User: The target is ribosomal protein S14 from Burkholderiaceae.

Target sequence: MNIRVLERLSDSTLALSWHDPTSFNYSEQVWSLCTARKRGTCALSGQAIRRGQPVYRPRRVGSSVPLNSGAMILALALTPCEEEAAVASD

Starting nanobody, numbered sequentially: QVQLQESGGGLVQAGGSLRLSCAASGRHDSISSMGWFRQAPGTEREFVAAILVYWGIKYYADSVKGRFTISIDKAKNTVYLQMNSLKPEDTAVYYCAAYDNTGFHNYKEYWGQGTQVTVSS

Predicted complex (target, then binder):
């Protein structure tokens, strides 16, 4: 599993790549900020997510539900390393 | 390790204001985000506000948007929570939190001891 933040599109939206070698890939997927409605695990940091915390989730495109629609990334887990890796990766 | 020290809590009348401070000390230069949570007796600890240190991006719980403002003084490694238009339901112990992210699936979470805020009607 490899997740890379490609670009911060706004204060509430991200573009990222989602690569799962065993199932599916999104070379660029928009994720939107929302409030966590249930407990979970951050797909990026592995950190526990509490209800009410700000998280990013895959955005629906039209009527299509993304295959990773259940995934969450904790907004507070975003760091320069993850975003710099997407921009400045060697 | 990182130590967090909150200050600025107290008793205030409804409609009033308070400003909380949280100073980080120790190995704080890798802290990626800081924020505030609160807990009233018999409830779960709930998110209030947070700031991403590098980007300056701020997040707020819906219940405090427009009334509370988070800010940071990077030179002092101190985060502030300006709380305006306080309501009795804002009464809680307010905890400072800091996150030290050192890589993919590798992070540390630090908490202060809390400061009491009491809003009387």
């Amino acid at each position: 599993m490899n997740i890379r933040v490609l670009e911060r599109l706004s204060d509430s939206t991200l573009a990222l790549s989602w690569h799962d070698p065993t199932s599916f890939n999104y070379s660029e997927q928009v994720w939107s900020l929302c409030t966590a409605r249930k407990r979970g695990t951050c797909a990026l940091s592995g950190q526990a997510i509490r209800r009410g915390q700000p998280v990013y989730r895959p955005r629906r495109v039209g009527s299509s539900v993304p295959l990773n629609s259940g995934a969450m990334i904790l907004a507070l887990a975003l760091t320069p390393c993850e975003e710099e890796a997407a921009v400045a990766s060697d | 390790q990182v130590q967090l020290q909150e200050s600025g809590g107290g008793l205030v009348q409804a409609g009033g204001s308070l400003r909380l401070s949280c100073a980080a000390s120790g190995r704080h230069d890798s802290i990626s985000s800081m924020g505030w949570f609160r807990q009233a007796p018999g409830t779960e600890r709930e998110f209030v506000a947070a700031i991403l240190v590098y980007w300056g991006i701020k997040y707020y719980a819906d219940s405090v948007k427009g009334r509370f403002t988070i800010s940071i003084d990077k030179a002092k490694n101190t985060v502030y929570l300006q709380m305006n238009s306080l309501k009795p339901e804002d009464t809680a112990v307010y905890y400072c939190a800091a996150y030290d992210n050192t890589g993919f699936h590798n992070y540390k979470e630090y908490w202060g001891q809390g400061t009491q805020v009491t809003v009387s009607s």

Advisor: The structures and binding effects that follow may be plausible, but they are computed rather than measured.

User: The first trial mutates the binder with p.Ser32Glu and p.Tyr107Phe. Relative to the reference, meaning the best design so far, is the predicted binding tighter or looser?

Advisor: Looser, so the starting design remains the reference. Ser32 in CDR1 grazes target Leu76 and Thr79, while Tyr107 in CDR3 rests against target Gln47. The variant has no reliable pose, so either the added charge or the missing hydroxyl could be responsible.

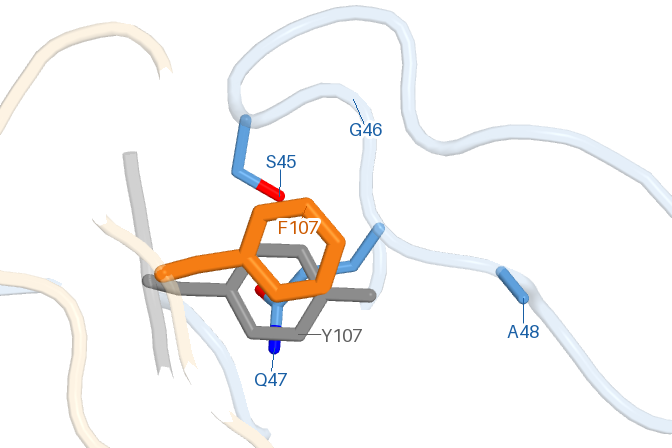
Position 107 in p.Tyr107Phe near target Ser45 to Ala48, with the old side chain gray, the new one orange and target residues blue. Dashes in these pictures mark polar contacts in a single prediction; the description keeps to bonds found in a majority of the models.

User: Is a variant with p.Trp55Met and p.Tyr99Lys expected to bind worse?

Advisor: Yes, far worse, and it is set aside. Trp55 in CDR2 only brushes target Pro80, whereas Tyr99 in CDR3 lies against target Gln47 and Leu76. No dependable pose emerges. Putting a charge beside that leucine may be costly, though the mutations are not separated.

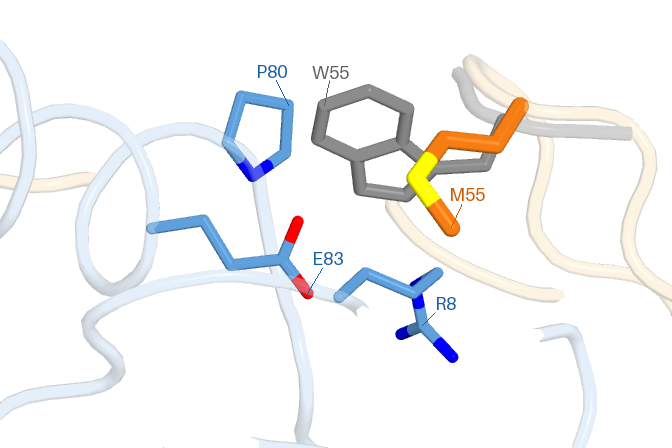
The p.Trp55Met site, overlaid on the reference pose, with target Arg8, Pro80 and Glu83.

User: Would p.Trp55Gln likely compromise the binder's hold?

Advisor: Unlikely; the predicted hold tightens, and this becomes the reference. Where tryptophan hardly reaches target Pro80, glutamine packs against it and hydrogen-bonds to the backbone of target Thr79. A flexible amide seems to suit this loop's available backbone better than a bulky ring.

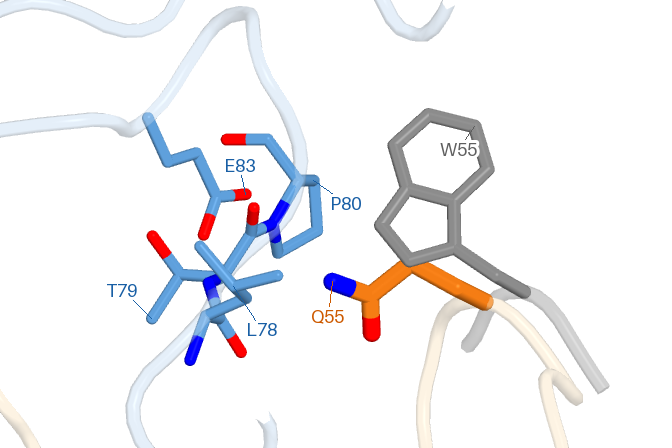
The p.Trp55Gln site with target Leu78, Thr79, Pro80 and Glu83.

User: Comment on whether p.Ser32Ile, p.Ser33Thr, p.Leu52Thr and p.Tyr59Leu together favour or disfavour predicted binding.

Advisor: They strongly disfavour it and are dropped. In the reference, Ser32, Ser33 and CDR2's Leu52 all meet target Leu76, with Ser33 bonding to its backbone. Tyr59, also in CDR2, covers target Leu33, Pro54 and Ala75 and hydrogen-bonds to target Tyr56. The variant's placement is uncertain, plausibly because so much of this largely hydrophobic patch is disturbed at once.

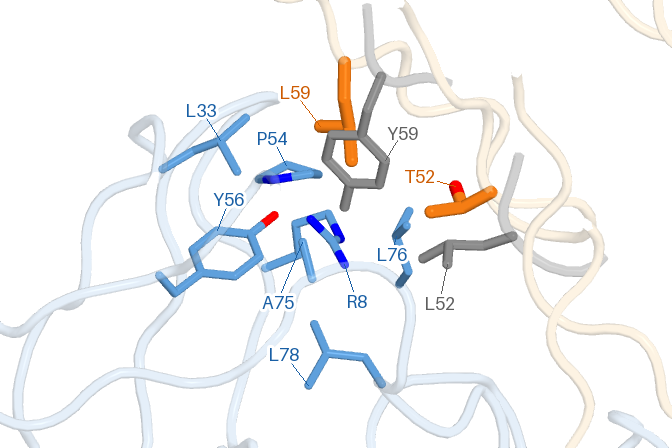
The p.Tyr59Leu and p.Leu52Thr sites with target Leu33, Pro54, Tyr56, Ala75 and Leu76.

User: Briefly: p.Tyr107Glu and predicted binding?

Advisor: It impairs it, so Tyr107 stays. The ring lies against target Gly46 and Gln47, whereas glutamate finds no lasting contact. It apparently gives up that packing without gaining a partner for its charge.

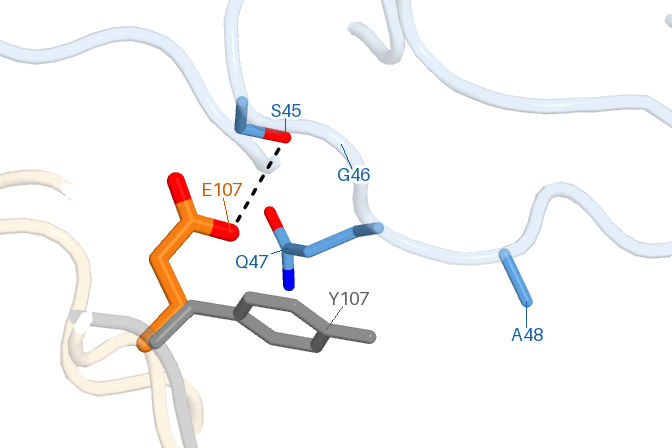
The p.Tyr107Glu site with target Ser45, Gly46, Gln47 and Ala48.

User: Is it true that p.Ser33Glu would leave predicted binding unaffected?

Advisor: No, it would drop sharply, so Ser33 is kept. This CDR1 serine sits against target Leu76 and hydrogen-bonds to its backbone. Glutamate yields no trustworthy pose, suggesting that the spot needs a small, neutral side chain.

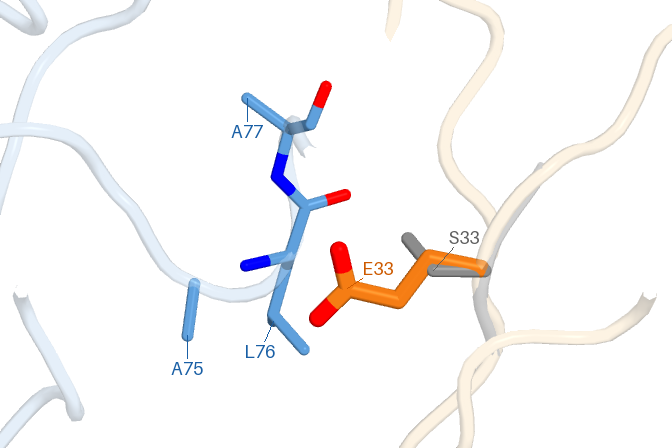
The p.Ser33Glu site, overlaid on the reference pose, with target Ala75, Leu76 and Ala77.

User: With p.Tyr54His, p.Gln55Tyr, p.Tyr59Asn and p.Tyr107Trp, is the modelled binding tighter or looser?

Advisor: Much looser, and the reference stands. Tyr54 and Gln55 in CDR2 both touch target Pro80. The mutations replace those residues, remove the amide that bonds to target Thr79, strip away Tyr59's broad ring and enlarge the residue beside target Gly46 and Gln47. Without a credible pose, the loss cannot be traced to any one of them.

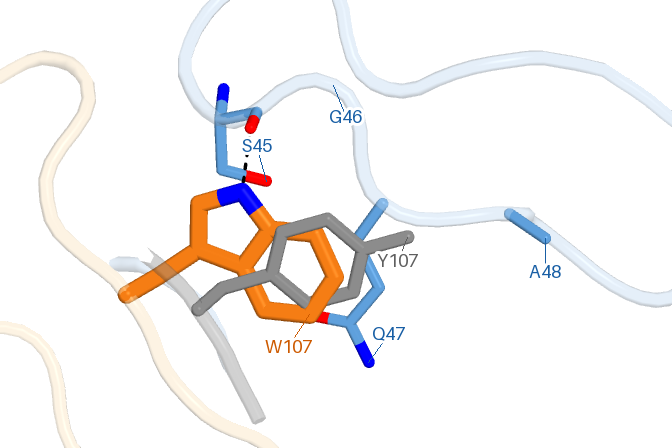
The p.Tyr107Trp site with target Ser45, Gly46, Gln47 and Ala48.

User: Is the p.His105Gly variant expected to bind worse?

Advisor: No, about equally, and the reference keeps its histidine. Although His105 in CDR3 touches target Leu44 to Gly46 in the starting design, it has no persistent contact in the current reference. Neither does glycine, so there seems little to lose.

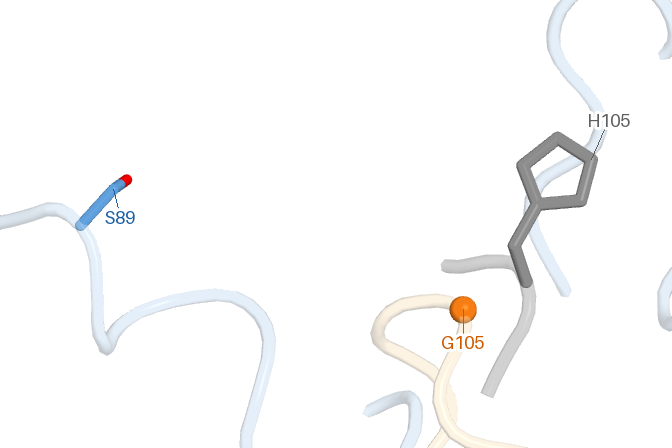
The p.His105Gly site with target Ser89.

User: Would p.Ile57Tyr with p.Asn101Val likely compromise the hold?

Advisor: Unlikely; it is predicted to tighten, and both enter the reference. In CDR2, Tyr57 packs against target Arg8 as isoleucine does, and aromatic rings often pair well with arginine. In CDR3, Asn101 hydrogen-bonds to target Gln47 and the Leu76 backbone and touches Ala77. Valine trades those bonds for packing across target Ser45, Ala77 and Thr79. Binder Phe104 also gains contact with target Met1, and binder His105 with target Gly46. Better packing may explain the gain, but neither mutation is tested alone.

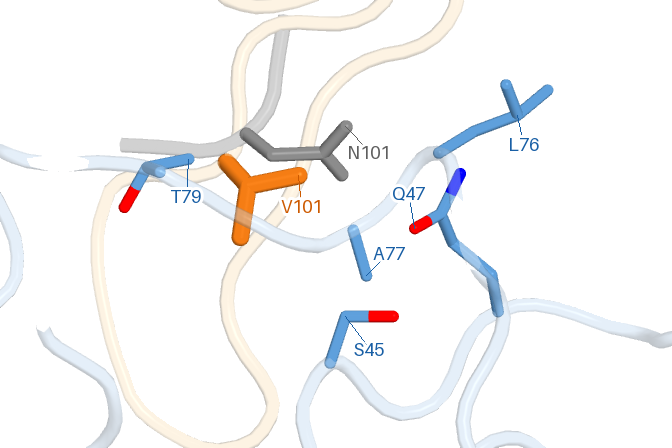
The p.Asn101Val site with target Ser45, Gln47, Leu76, Ala77 and Thr79.

User: Comment on how p.Ser33Asn, p.Tyr57Gln, p.Tyr59Asn and p.Val101Met affect predicted binding.

Advisor: They heavily disfavour it, and none is kept. Amides replace both tyrosines that meet target Arg8, including Tyr59, which now hydrogen-bonds to it as well as to target Tyr56. Larger residues also replace Ser33 at target Leu76 and Val101 at target Ala77. No clear pose forms, and lost aromatic surface or crowding could each contribute.

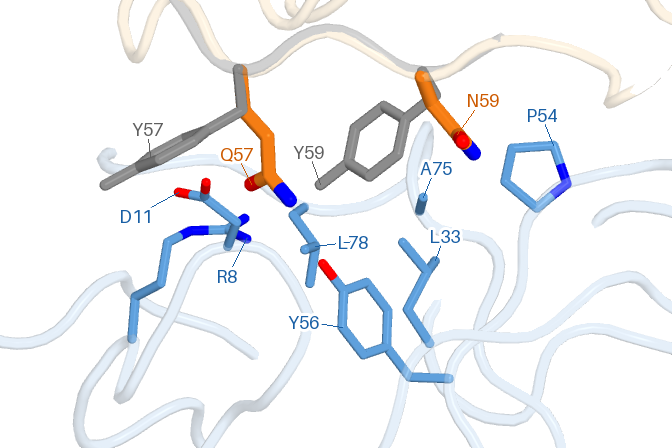
The p.Tyr59Asn and p.Tyr57Gln sites, overlaid on the reference pose, with target Arg8, Leu33, Pro54 and Tyr56.

User: Briefly: p.Ser33Trp, p.His105Met, p.Asn106Gln, p.Tyr107Lys and predicted binding?

Advisor: They impair it severely and are discarded. In this reference, CDR3 residues His105 and Asn106 hydrogen-bond to the target backbone from Ala43 to Ser45, while Tyr107 covers target Gly46 and Gln47. The variant rewrites that stretch and has no settled pose. Tryptophan at the seemingly tight position 33 is also a suspect.

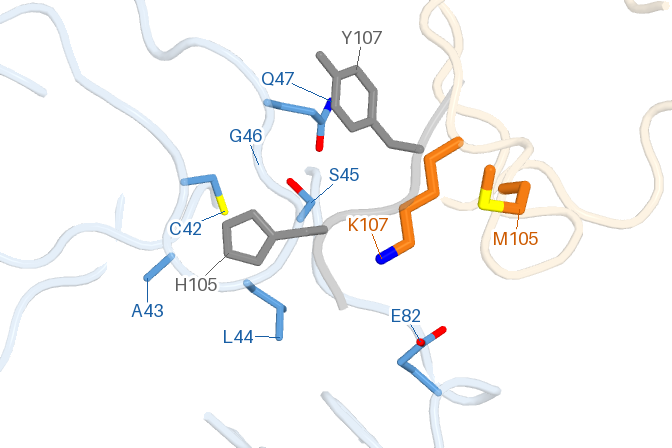
The p.His105Met and p.Tyr107Lys sites, overlaid on the reference pose, with target Cys42 to Gln47.

User: Is it true that p.Leu52His with p.Phe104Tyr would leave predicted binding unaffected?

Advisor: No, it would drop, so the reference is unchanged. His52 retains leucine's packing on target Leu76 and Leu78 and adds hydrogen bonds to the target backbone at Ala75 and Leu78. Tyr104 in CDR3 touches target Met1, just as phenylalanine does. However, binder Tyr54 loses target Pro80, binder Tyr59 loses its bond to target Tyr56, and binder Val101 loses target Thr79. The new bonds seem not to repay those losses.

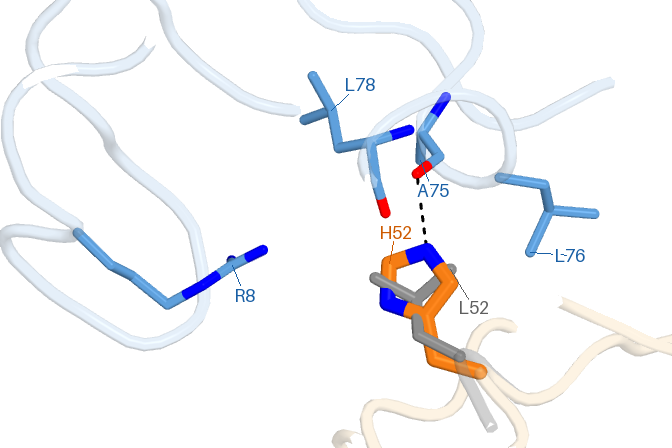
The p.Leu52His site with target Arg8, Ala75, Leu76 and Leu78.

User: Is a variant with p.Leu52His, p.Thr102Pro, p.Gly103Thr and p.Phe104Leu a tighter or looser binder in the predictions?

Advisor: Far looser, and it is not carried forward. His52 packs and bonds at target Leu78 but lacks leucine's contact with target Leu76. In CDR3, Pro102 is as detached as threonine, Thr103 loses glycine's light touch on target Leu44 and Ser45, and Leu104 leaves target Met1 to graze Ser89. Binder Val101 loses target Ala77, and binder His105 its bonds to the target backbone. Adding proline and removing glycine may bend the loop away.

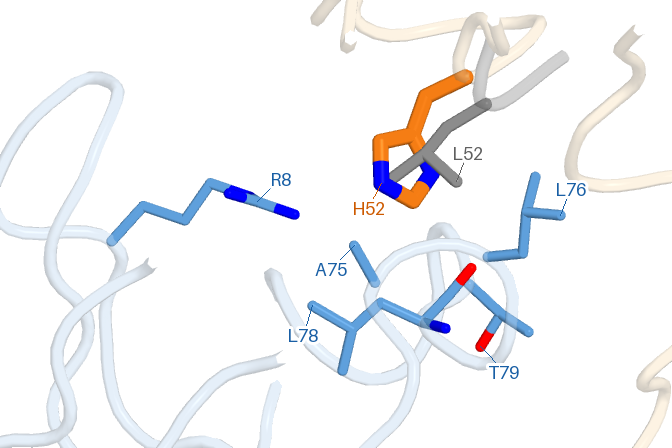
The p.Leu52His site with target Ala75, Leu76, Leu78 and Thr79.

User: Are p.Ser33Lys, p.Gly103Ser, p.His105Tyr and p.Tyr107Val expected to worsen binding?

Advisor: Yes, greatly, so the reference stands. Lysine puts a long, charged chain where serine bonds to target Leu76, while the others alter the CDR3 residues lining target Ala43 to Gln47. The pose is unresolved, but the outcome matches the earlier trials that replace Ser33.

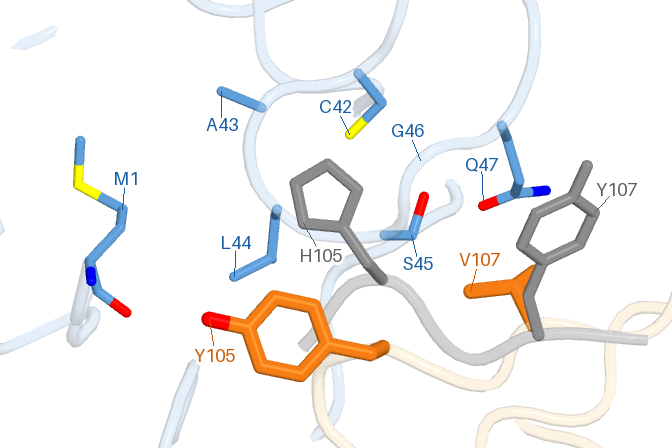
The p.His105Tyr and p.Tyr107Val sites, overlaid on the reference pose, with target Cys42 to Gln47.

User: Would p.Tyr54Arg, p.Thr102Arg, p.Phe104Tyr and p.Tyr107Ser likely compromise the hold?

Advisor: Unlikely; the modelled hold tightens, making this the reference. Arg54 keeps tyrosine's contact with target Pro80, and Arg102, like threonine, has no steady partner. Residue 104 moves from target Met1 onto Ala43, Ser45 and Gly46. Ser107 gives up target Gly46, keeps Gln47, and packs against Ser45 while bonding to its backbone.

Binder His105 loses its contacts with target Ala43 to Ser45, but binder Tyr99 gains target Gln47 and a hydrogen bond to Gln53, and framework Phe47 reaches target Leu76. The smaller residue at 107 may let CDR3 settle differently, though the credit belongs to the set.

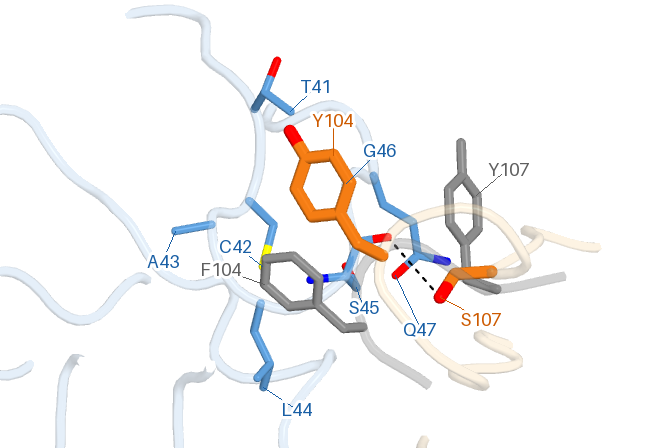
The p.Phe104Tyr and p.Tyr107Ser sites with target Ala43, Ser45, Gly46 and Gln47.

User: Comment on whether p.Tyr99Asp favours or disfavours predicted binding.

Advisor: It disfavours it, so Tyr99 stays. Tyrosine spans target Gln47 and Leu76 and hydrogen-bonds to Gln53, whereas aspartate only bonds to Gln47. The pose shifts: binder Ser33 loses its bond to target Leu76, binder Phe47 loses that leucine, and binder Leu52 loses target Leu78. New contacts, including a salt bridge from binder Glu44 to target Arg39, apparently fail to compensate. The ring probably helps seat the binder around target Leu76.

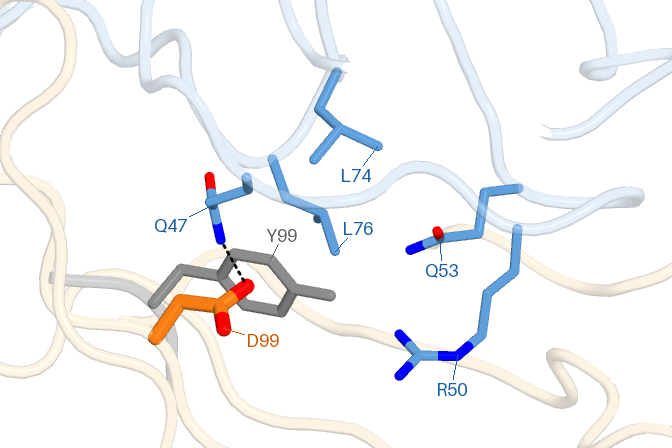
The p.Tyr99Asp site with target Gln47, Arg50, Gln53 and Leu76.

User: Briefly: p.Ser33Lys, p.Arg54Trp, p.Ser107Thr, p.Glu109Asp and predicted binding?

Advisor: They impair it greatly and are dropped. Besides replacing Ser33 at target Leu76, they put a bulky ring by target Pro80, add a methyl by target Ser45 and shorten the CDR3 acid that forms a salt bridge with target Arg50. No convincing pose remains. Losing Ser33 may be enough, so the others cannot be judged individually.

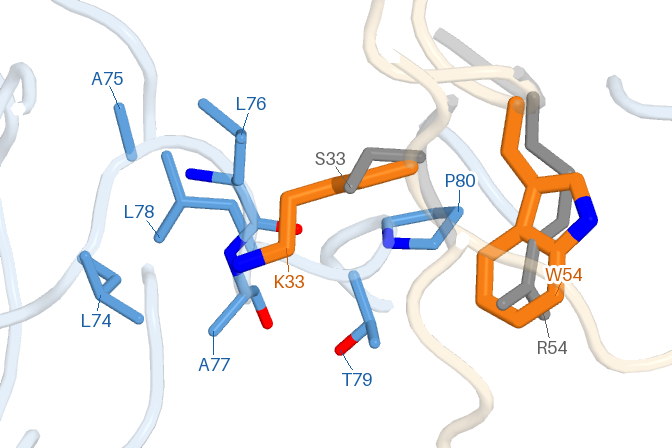
The p.Ser33Lys and p.Arg54Trp sites, overlaid on the reference pose, with target Leu74 to Pro80.

User: Which design is best overall, and what does this target want?

Advisor: The best carries p.Tyr54Arg, p.Trp55Gln, p.Ile57Tyr, p.Asn101Val, p.Thr102Arg, p.Phe104Tyr and p.Tyr107Ser. It is predicted to bind far better than the starting design, with moderate confidence in its interface.

Final sequence: QVQLQESGGGLVQAGGSLRLSCAASGRHDSISSMGWFRQAPGTEREFVAAILVRQGYKYYADSVKGRFTISIDKAKNTVYLQMNSLKPEDTAVYYCAAYDVRGYHNSKEYWGQGTQVTVSS

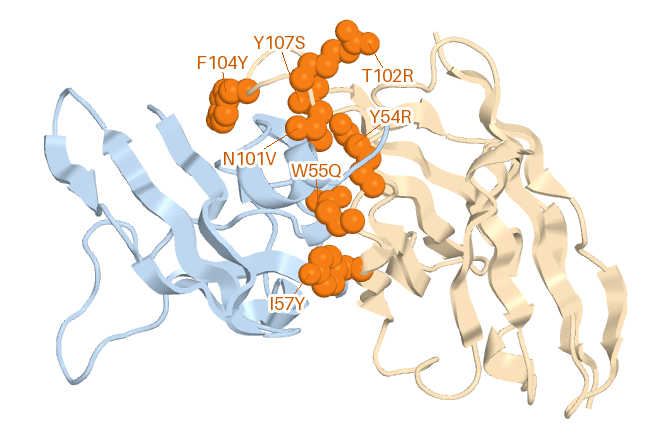
The whole final complex, with the target pale blue, the binder pale orange and side chains that differ from the start as orange spheres.

The predictions favour enclosing target Leu76 with binder Phe47, Ala50, Leu52 and Tyr99, plus a small hydrogen-bonding serine at 33. They favour an amide at binder position 55 for the target backbone at Leu78 and Thr79. Among single mutations, the evidence is clearest for Ser33, Gln55 and Tyr99.

With less certainty, they favour binder tyrosines at 57 and 59 by target Arg8, the latter also covering target Leu33, Pro54 and Ala75. In CDR3, compact Val101, aromatic Tyr104 and small, polar Ser107 fit around target Ser45, while Glu109 pairs with target Arg50.

They argue against acids at binder positions 33, 99 and 107, and every variant that enlarges Ser33 or replaces Leu52 or Tyr59 fares worse, though mostly in combinations. Above all, they disfavour changes that disturb the packing around target Leu76, even when new polar contacts appear.